Biochemist: The target is a bacterial Sel1 repeat family protein: MLSEGMTLDAFLESLSASEPPALPPPLRALWFDAKGDWNAAHKCVDDKADPESMWVHAYLHRREGDLSNAAYWYRRAQREPYKGALEDEWREIAGALLSQAAP

The starting nanobody, numbered sequentially along its chain, is: EVQLVESGGGLVQPGGSLRLSCAASGFTSSDNVMGWFRQAPGQEREFVAWIFQIINYEYYSDSAKGRFTISRDNAKNTVYLQMNSLKPEDTGVYFCAKREGPGGDEPSAVSWGQGTQVTVSS

This is the structural model for those sequences.
Amino acid sequence: MLSEGMTLDAFLESLSASEPPALPPPLRALWFDAKGDWNAAHKCVDDKADPESMWVHAYLHRREGDLSNAAYWYRRAQREPYKGALEDEWREIAGALLSQAAP
Amino acid sequence: EVQLVESGGGLVQPGGSLRLSCAASGFTSSDNVMGWFRQAPGQEREFVAWIFQIINYEYYSDSAKGRFTISRDNAKNTVYLQMNSLKPEDTGVYFCAKREGPGGDEPSAVSWGQGTQVTVSS
Repeated sequence: MLSEGMTLDAFLESLSASEPPALPPPLRALWFDAKGDWNAAHKCVDDKADPESMWVHAYLHRREGDLSNAAYWYRRAQREPYKGALEDEWREIAGALLSQAAP
Repeated sequence: EVQLVESGGGLVQPGGSLRLSCAASGFTSSDNVMGWFRQAPGQEREFVAWIFQIINYEYYSDSAKGRFTISRDNAKNTVYLQMNSLKPEDTGVYFCAKREGPGGDEPSAVSWGQGTQVTVSS
């Protein structure tokens, strides 16, 4: 039996559109990142102080190769730096956030 | 400057297969969305497939689902379209496409290759 909330599959399918769905900042950042728009992704989270936005912020700096800045944001998010593939981290963050976004 | 060079088109019988290749150059970012469109004579370009490289996600048109597979070889900076169970309706020029986003709320620009002809006889 499937949940009626937004699933990871539905989030992924939204990437085909030119505009994101209504999303909280960390999910919106991941949407723009997957579209290849790092600057739009970073803008979504660069002034946010919640742990989820800081996790995405850390991921974005790891993706661009700025590992020292990434380490700073992982510490702010109270997380260890992710050691896996970038796409695996993207999916892990998205999955965690979508489970929190249930109505 | 982005350069997209398609190859692998040709003449094939209905039910046959072809594999298209798109070699990409002129950019260093691995963040790009690449894909395939096609155009039959007198028609507008029709979406076939996207691959979202950063997250390795494949998205297909309804007409492509189940018959076509998009893939990418990052080492060669090359995107492929494996086309199986080809039908006469698949005939057209196939264009490699690269989607570029100037920023948040602007539509992405699309860069195009020159196209490769696919003809499914009958």

Structural biologist: All the structures and outcomes here are computed, not measured, and real binding may differ.

Biochemist: The first design carries p.Phe52Met, p.Ile55Glu, p.Tyr59Glu and p.Arg99His. In the binder's CDR2, Phe52 rests on target Leu15 and Tyr59 on target Ser16, while Ile55 contacts target Ala34 and Trp90 and makes a backbone hydrogen bond to Arg91. CDR3's Arg99 lies near the target's like-charged Lys35. Is predicted binding worse than for the reference, our best design so far?

Structural biologist: Yes, far worse, so the start remains the reference. No reliable pose emerges. Putting a charge against Ala34 and Trp90 is plausibly costly, but any of the swaps could contribute.

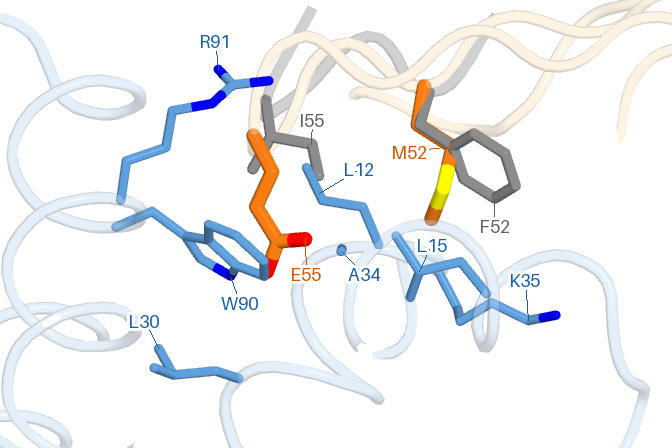
The p.Ile55Glu and p.Phe52Met swaps near target Leu15, Ala34 and Trp90, with old side chains gray, new ones orange and target residues blue. Here and below, any dashes link polar atoms that lie close in one sampled model; only those that persist from model to model count as bonds in the text.

Biochemist: In CDR2, Ile54 lies against target Asp33 and Arg63, and Tyr57 against target Leu12. Is p.Ile54Val with p.Tyr57Arg expected to enhance or reduce affinity?

Structural biologist: To reduce it sharply, with no settled binding mode. Arginine may be a poor substitute for an aromatic ring beside leucine.

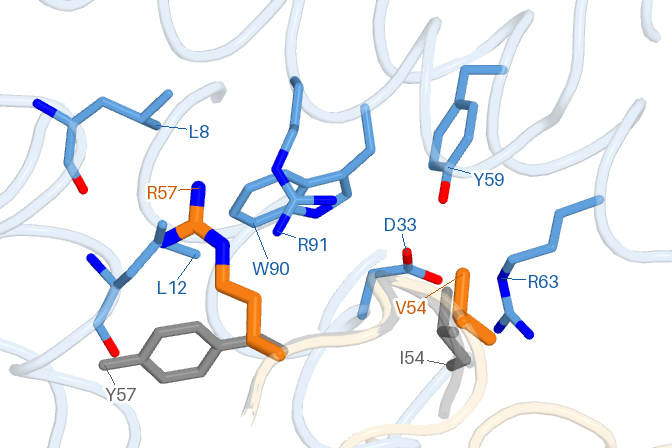
The p.Ile54Val and p.Tyr57Arg swaps, with target Leu12, Asp33 and Arg63.

Biochemist: Suppose p.Val33Gln and p.Asn56Trp are present. CDR1's Val33 leans on target Lys35, and CDR2's Asn56 grazes target Arg91. Would this be a poorer binder?

Structural biologist: Yes, a much poorer one is predicted, and its placement is uncertain. Both side chains grow, so crowding is one possibility.

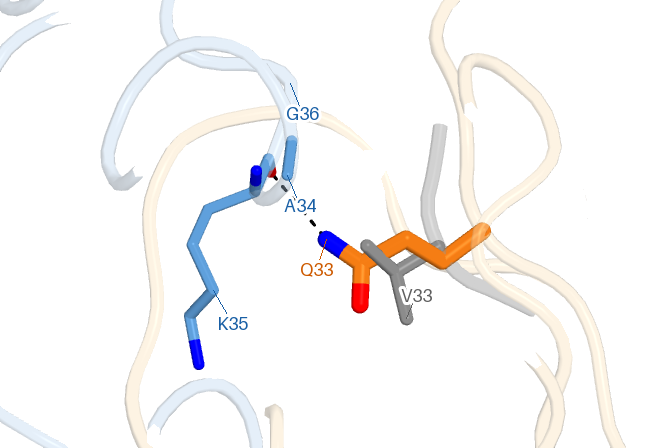
The p.Val33Gln swap beside target Ala34, Lys35 and Gly36.

Biochemist: Do p.Asn56Gly and p.Arg99Gly, removing the side chains near target Arg91 and Lys35, leave binding unchanged?

Structural biologist: No, predicted binding falls steeply, and there is no dependable pose. Glycines may loosen the loops, outweighing any relief of charge repulsion.

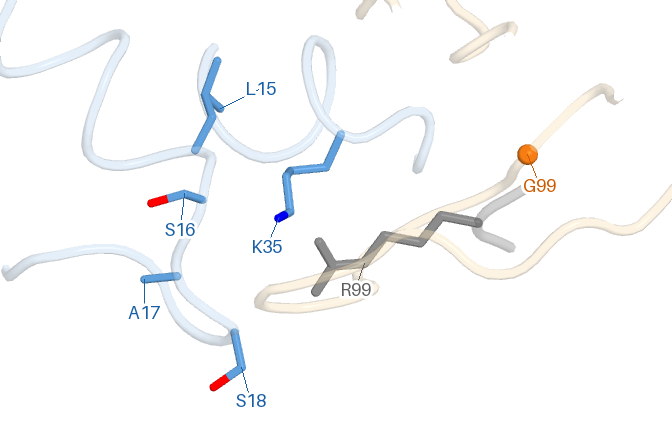
The p.Arg99Gly swap near target Leu15, Ser16 and Lys35.

Biochemist: CDR1's Asp31 forms a salt bridge with target Arg63, and CDR3's Pro102 brushes target Asp37. Do p.Asp31Asn and p.Pro102Ser cost us anything?

Structural biologist: No, the design gains predicted binding and becomes the reference. Asn31 has no lasting contact and Ser102 only brushes Asp37, so the contacts don't explain the gain. The salt bridge appears dispensable.

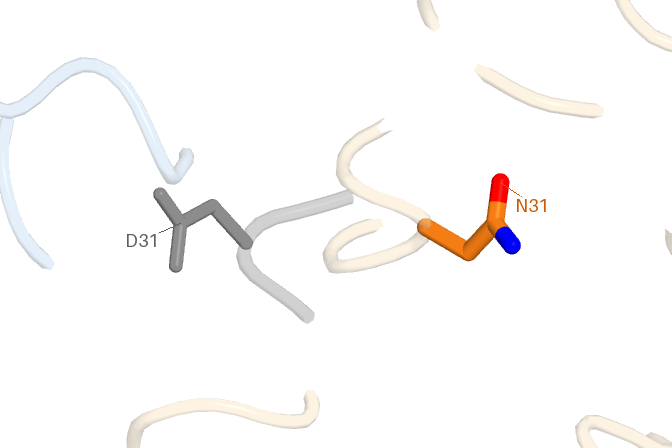
The p.Asp31Asn swap, with no target residue close enough to draw.

Biochemist: Next come p.Gln53Gly, p.Glu58Pro, p.Ser102Pro and p.Pro107Ala. Of these binder positions, only Ser102 reaches the target, lightly, at Asp37. Is this design worse than the reference?

Structural biologist: Yes, far worse in the prediction, with no clear pose. Every swap adds or removes glycine or proline, so the shapes of CDR2 and CDR3 may be disturbed.

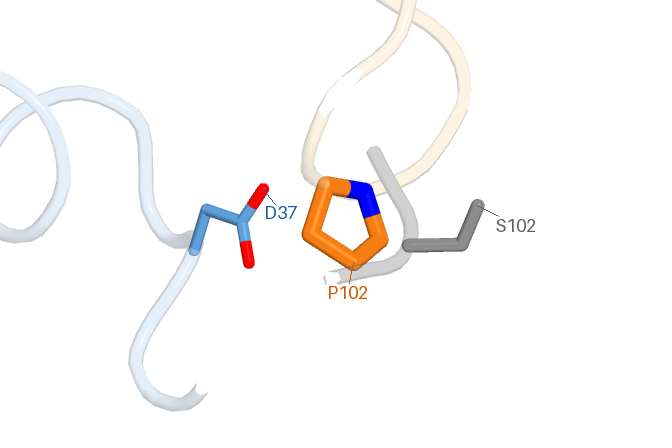
The p.Ser102Pro swap beside target Asp37.

Biochemist: Consider p.Ser30Glu, p.Tyr57Asp, p.Tyr59Asp and p.Gly104Ser. Binder Tyr57 covers target Leu12 and Leu15, Tyr59 meets target Glu13 and Ser16, Gly104 skims target Asp37 and Ala40, and Ser30 has no regular partner. Is the set expected to raise or lower affinity?

Structural biologist: To lower it greatly, leaving the pose unresolved. The aspartates probably sacrifice aromatic packing while bringing negative charge close to Glu13.

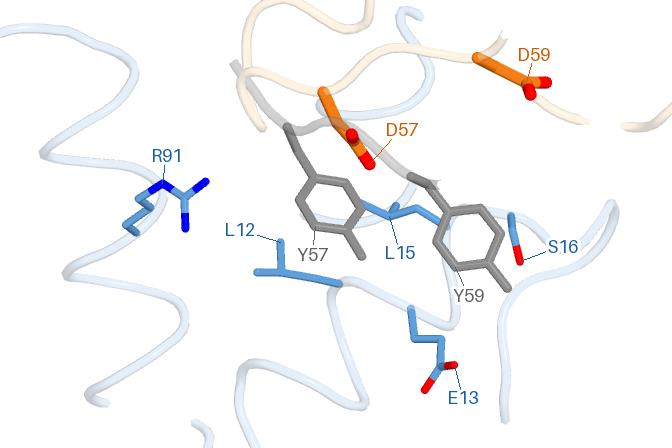
The p.Tyr57Asp and p.Tyr59Asp swaps near target Leu12, Glu13, Leu15 and Ser16.

Biochemist: Suppose the present reference takes p.Asn56Gly and p.Arg99Gly. Here Asn56 grazes target Glu87 and Arg91, and Arg99 hydrogen-bonds to the backbone of target Ser16, still near Lys35. Would it bind more poorly?

Structural biologist: Yes, far more poorly, as modelled. Neither glycine holds a contact, and the pose shifts. Binder Ile54 picks up target Leu86, but Phe52, Tyr57 and Tyr59 lose target Leu15, Leu12 and Ser16, respectively. One or both replaced residues may help position CDR2.

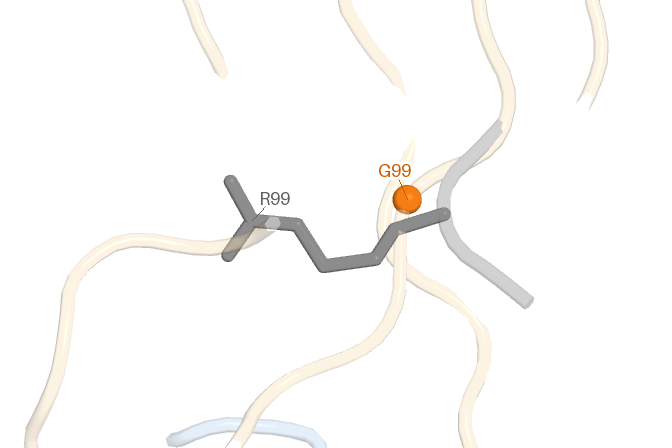
The p.Arg99Gly swap, with the old binder laid onto the new pose and no target residue within drawing range.

Biochemist: Binder Ile55 still sits on target Ala34 and Trp90 and bonds to Arg91, while CDR3's Gly103 makes a backbone hydrogen bond to target Asp37. Is binding unchanged by p.Ile55His with p.Gly103Met?

Structural biologist: No, computed binding drops heavily, without a trustworthy pose. Histidine may suit that nonpolar patch badly, and methionine may hinder a turn that glycine allows.

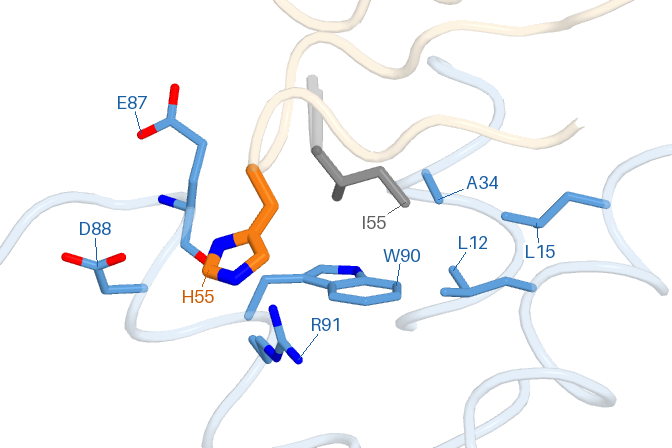
The p.Ile55His swap among target Ala34, Trp90 and Arg91.

Biochemist: Is there a cost to p.Ser29Ile with p.Arg99Gln? CDR1's Ser29 has no stable contact, and binder Arg99 bonds to target Ser16 close to Lys35.

Structural biologist: No, predicted binding improves, making this the reference. Gln99 hydrogen-bonds to Lys35, while Ile29 finds no partner. Binder Ile54 gains target Ala34, and Ser102 gains target Phe32 and a hydrogen bond to Asp37, although Tyr57 loses target Leu15 and Gly103 its Asp37 bond. Trading repulsion for a hydrogen bond is the likeliest benefit, though the swaps aren't separated.

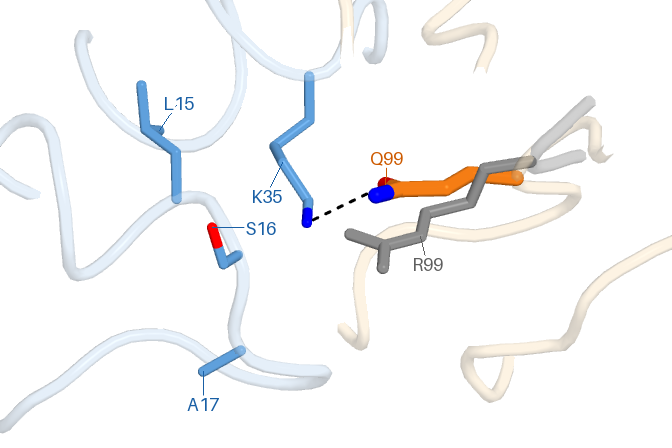
The p.Arg99Gln swap near target Leu15, Ser16 and Lys35.

Biochemist: Binder Asn31 now just reaches target Gly36, and Tyr57 rests on target Leu12. Is a design with p.Asn31Asp and p.Tyr57Met worse than the reference?

Structural biologist: Yes, it is predicted to be much worse and cannot be placed reliably. Hydrophobicity without a ring may be insufficient at 57, though the returning aspartate could also matter.

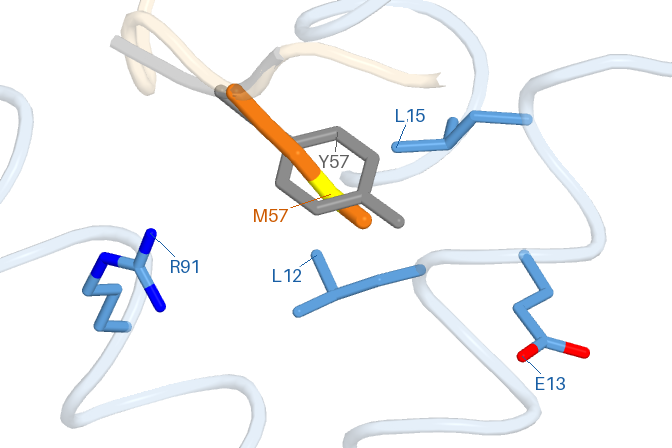
The p.Tyr57Met swap near target Leu12, Leu15 and Arg91.

Biochemist: Neither Thr28 in CDR1 nor Gln53 in CDR2 keeps a target contact. Should we expect p.Thr28Asp with p.Gln53Ser to enhance or reduce affinity?

Structural biologist: A large reduction is expected. Ser53 gains a backbone-to-backbone hydrogen bond with target Ala34, but neighbouring Ile54 loses its packing against target Asp33 and Ala34 and its bond to Arg63. Residues without contacts may still hold their neighbours in place.

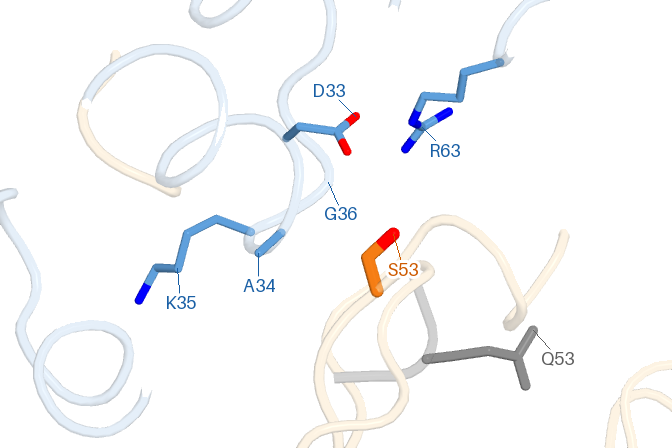
The p.Gln53Ser swap beside target Asp33, Ala34 and Arg63.

Biochemist: Suppose we have p.Ile55Tyr, at the contact with target Ala34, Trp90 and Arg91, plus p.Asp105Tyr, at a CDR3 position with no steady partner. Would the binder be poorer?

Structural biologist: Yes, far poorer by prediction, with no convincing pose. Tyrosine may be too bulky at 55. Designs with glutamate and histidine there also fare badly, suggesting a preference for isoleucine, though each has other swaps.

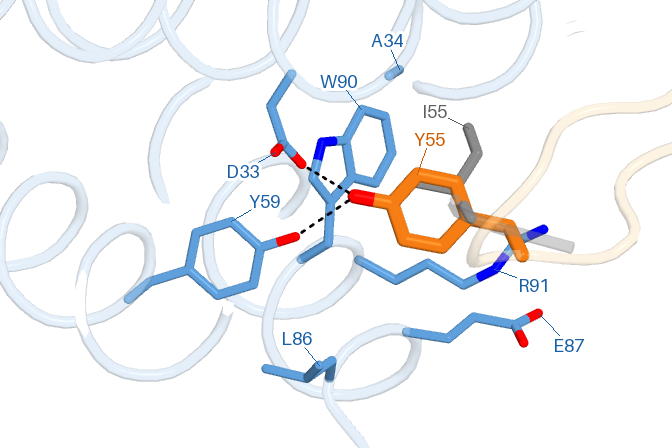
The p.Ile55Tyr swap among target Ala34, Trp90 and Arg91.

Biochemist: Binder Gln99 bonds to target Lys35, and Ser102 nestles against target Phe32, Lys35 and Asp37, hydrogen-bonding to the aspartate. Do p.Gln99Arg and p.Ser102Pro leave binding unchanged?

Structural biologist: No, modelled binding goes down a long way. Arg99 bonds to the backbone of target Leu15 and Ser16 but again sits near Lys35. Pro102 merely brushes Asp37, and binder Ile54 loses target Ala34. Renewed repulsion and the missing serine hydroxyl may both contribute.

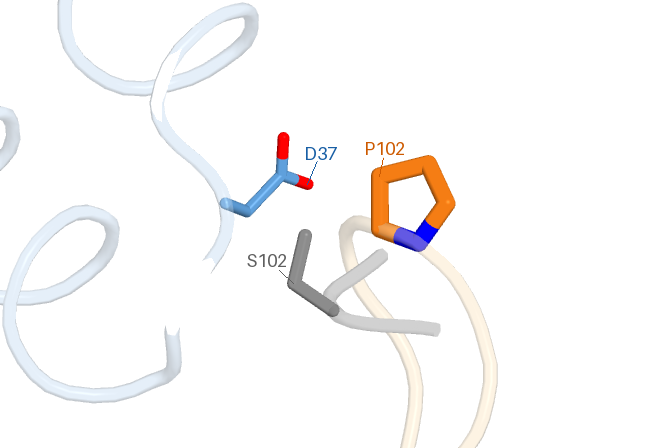
The p.Ser102Pro swap by target Asp37, with the old binder laid onto the new pose.

Biochemist: Do p.Tyr57Arg and p.Gly103Pro cost us binding? The tyrosine contacts target Leu12, and the glycine skims target Ser18 and Phe32.

Structural biologist: Yes, a great deal of predicted binding is lost, and the pose is undetermined. Charge again replaces a ring beside leucine, and proline may also strain CDR3.

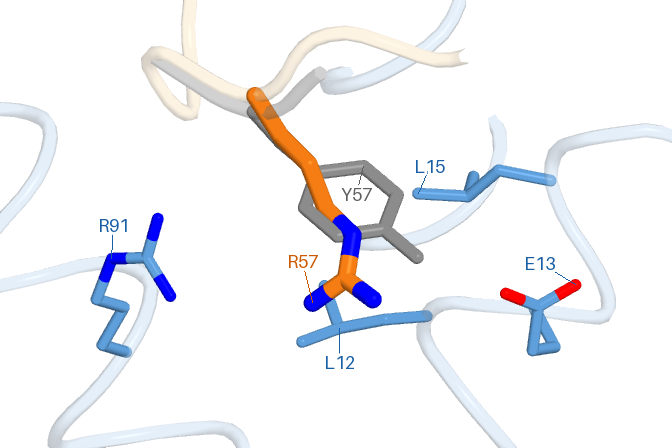
The p.Tyr57Arg swap near target Leu12, Glu13 and Arg91.

Biochemist: Take p.Asn31Ser with p.Ile54Tyr. Binder Asn31 grazes target Gly36, while Ile54 contacts target Asp33, Ala34 and Arg63, with a backbone hydrogen bond to that arginine. Is this worse than the reference?

Structural biologist: Yes, predicted binding is far worse. Yet Ser31 still grazes Gly36, and Tyr54 keeps the old contacts and adds Gly36. The contacts don't account for the loss.

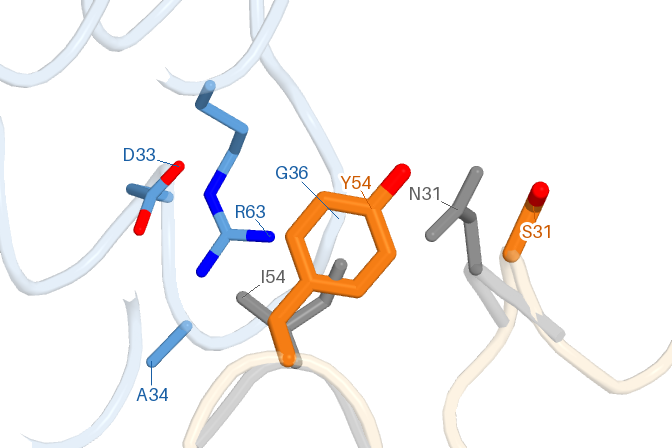
The p.Ile54Tyr and p.Asn31Ser swaps, with target Asp33, Ala34, Gly36 and Arg63.

Biochemist: What about p.Tyr57Arg with p.Ser102Asp, replacing the ring on target Leu12 and the serine against target Phe32, Lys35 and Asp37? Is that expected to strengthen or weaken binding?

Structural biologist: To weaken it severely, with no reliable pose. Besides the loss of the ring, binder Asp102 may repel target Asp37.

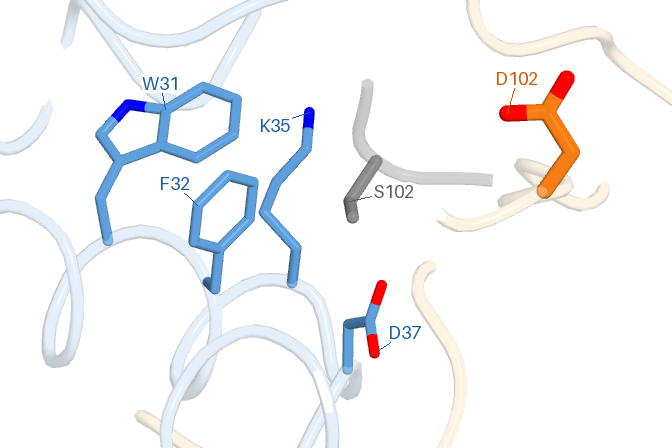
The p.Ser102Asp swap near target Phe32, Lys35 and Asp37.

Biochemist: Suppose p.Met34Val, p.Ile54Val, p.Glu106Pro and p.Ala109Pro come together. Binder Ile54 engages target Asp33, Ala34 and Arg63, whereas Met34 in CDR1 and the two CDR3 residues lack steady contacts. Would this be a poorer binder?

Structural biologist: No, a better one is predicted, and it becomes the reference. Val54 preserves isoleucine's contacts, Pro109 just reaches target Ser18, and Val34 and Pro106 have no regular partners. The prolines might stiffen CDR3 usefully, but no swap can be credited alone. Valine's acceptability here points toward p.Tyr57Arg as the problem in their earlier pairing.

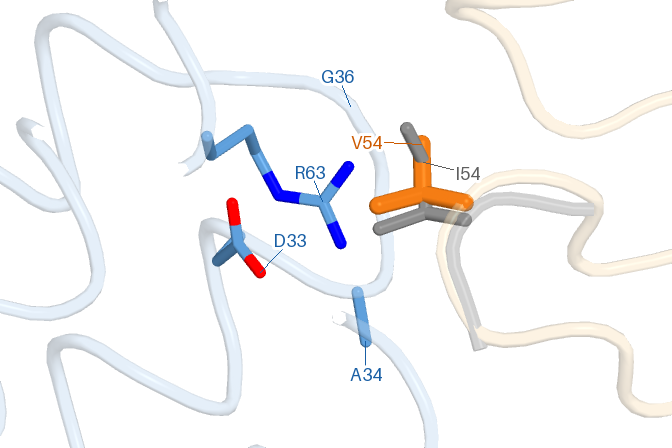
The p.Ile54Val swap beside target Asp33, Ala34 and Arg63.

Biochemist: Binder Tyr57 still lies on target Leu12, and CDR3's Pro107 has no lasting contact. Do p.Tyr57Phe and p.Pro107Ala leave binding unchanged?

Structural biologist: No, predicted binding goes up, and both swaps are kept. Phe57 stays on Leu12, Ala107 has no steady contact, and binder Ser102 loses its packing against target Phe32. The ring seems sufficient without its hydroxyl, though the contacts don't explain the gain.

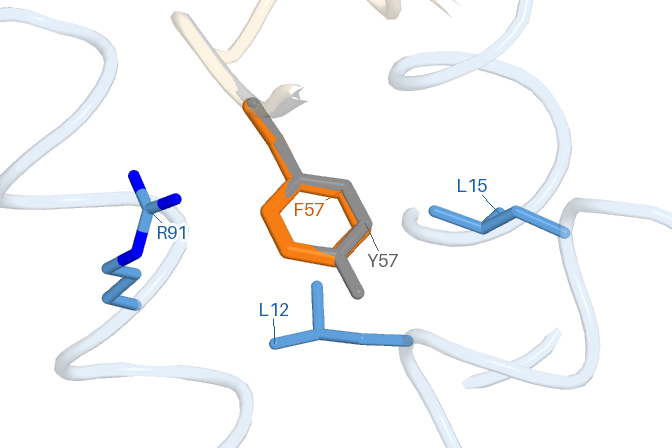
The p.Tyr57Phe swap near target Leu12, Leu15 and Arg91.

Biochemist: Which design is best overall?

Structural biologist: That one, predicted to bind far better than the start, with a confidently modelled interface. It carries p.Ser29Ile, p.Asp31Asn, p.Met34Val, p.Ile54Val, p.Tyr57Phe, p.Arg99Gln, p.Pro102Ser, p.Glu106Pro, p.Pro107Ala and p.Ala109Pro.

Its sequence is: EVQLVESGGGLVQPGGSLRLSCAASGFTISNNVVGWFRQAPGQEREFVAWIFQVINFEYYSDSAKGRFTISRDNAKNTVYLQMNSLKPEDTGVYFCAKQEGSGGDPASPVSWGQGTQVTVSS

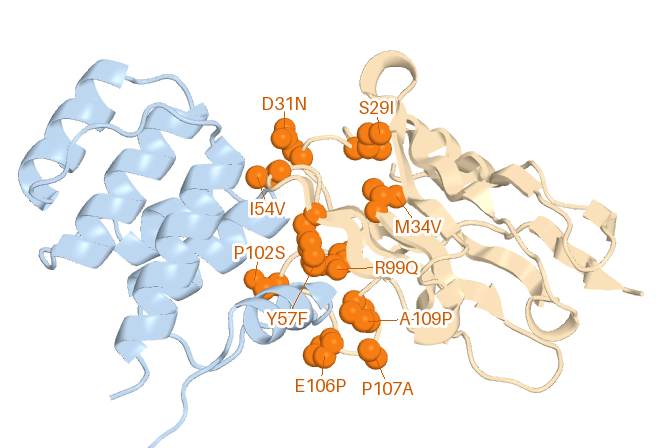
The whole final complex, with the target pale blue, the binder pale orange and side chains that differ from the start as orange spheres.

Biochemist: So what does this target want from a binder?

Structural biologist: The predictions favor an interface carried mainly by CDR2. Aromatic side chains line one helical stretch of the target: binder Trp50 on Ser16, Phe52 on Leu15, Phe57 on Leu12 and Tyr59 on Glu13. Branched aliphatic residues suit the adjoining surface, with valine or isoleucine at 54 against target Asp33, Ala34 and Arg63, and isoleucine at 55 against target Ala34 and Trp90. Their backbones also bond to target Arg63 and Arg91, while binder Asn56 rests on target Glu87.

Around target Lys35 and Asp37, the predictions favor uncharged binder residues: Val33 for packing, a small polar serine at 102, and Gln99, which finally hydrogen-bonds to both Lys35 and the backbone of target Leu15.

They disfavor charge at binder positions 55, 57 and 59, losing the ring at 57, bulky rings at 54 to 56, arginine at 99, aspartate or proline at 102, and new glycines at 53, 56 and 99. Because every design combines swaps, these preferences are inferences from whole designs, best supported where they recur, as at 55 and 57.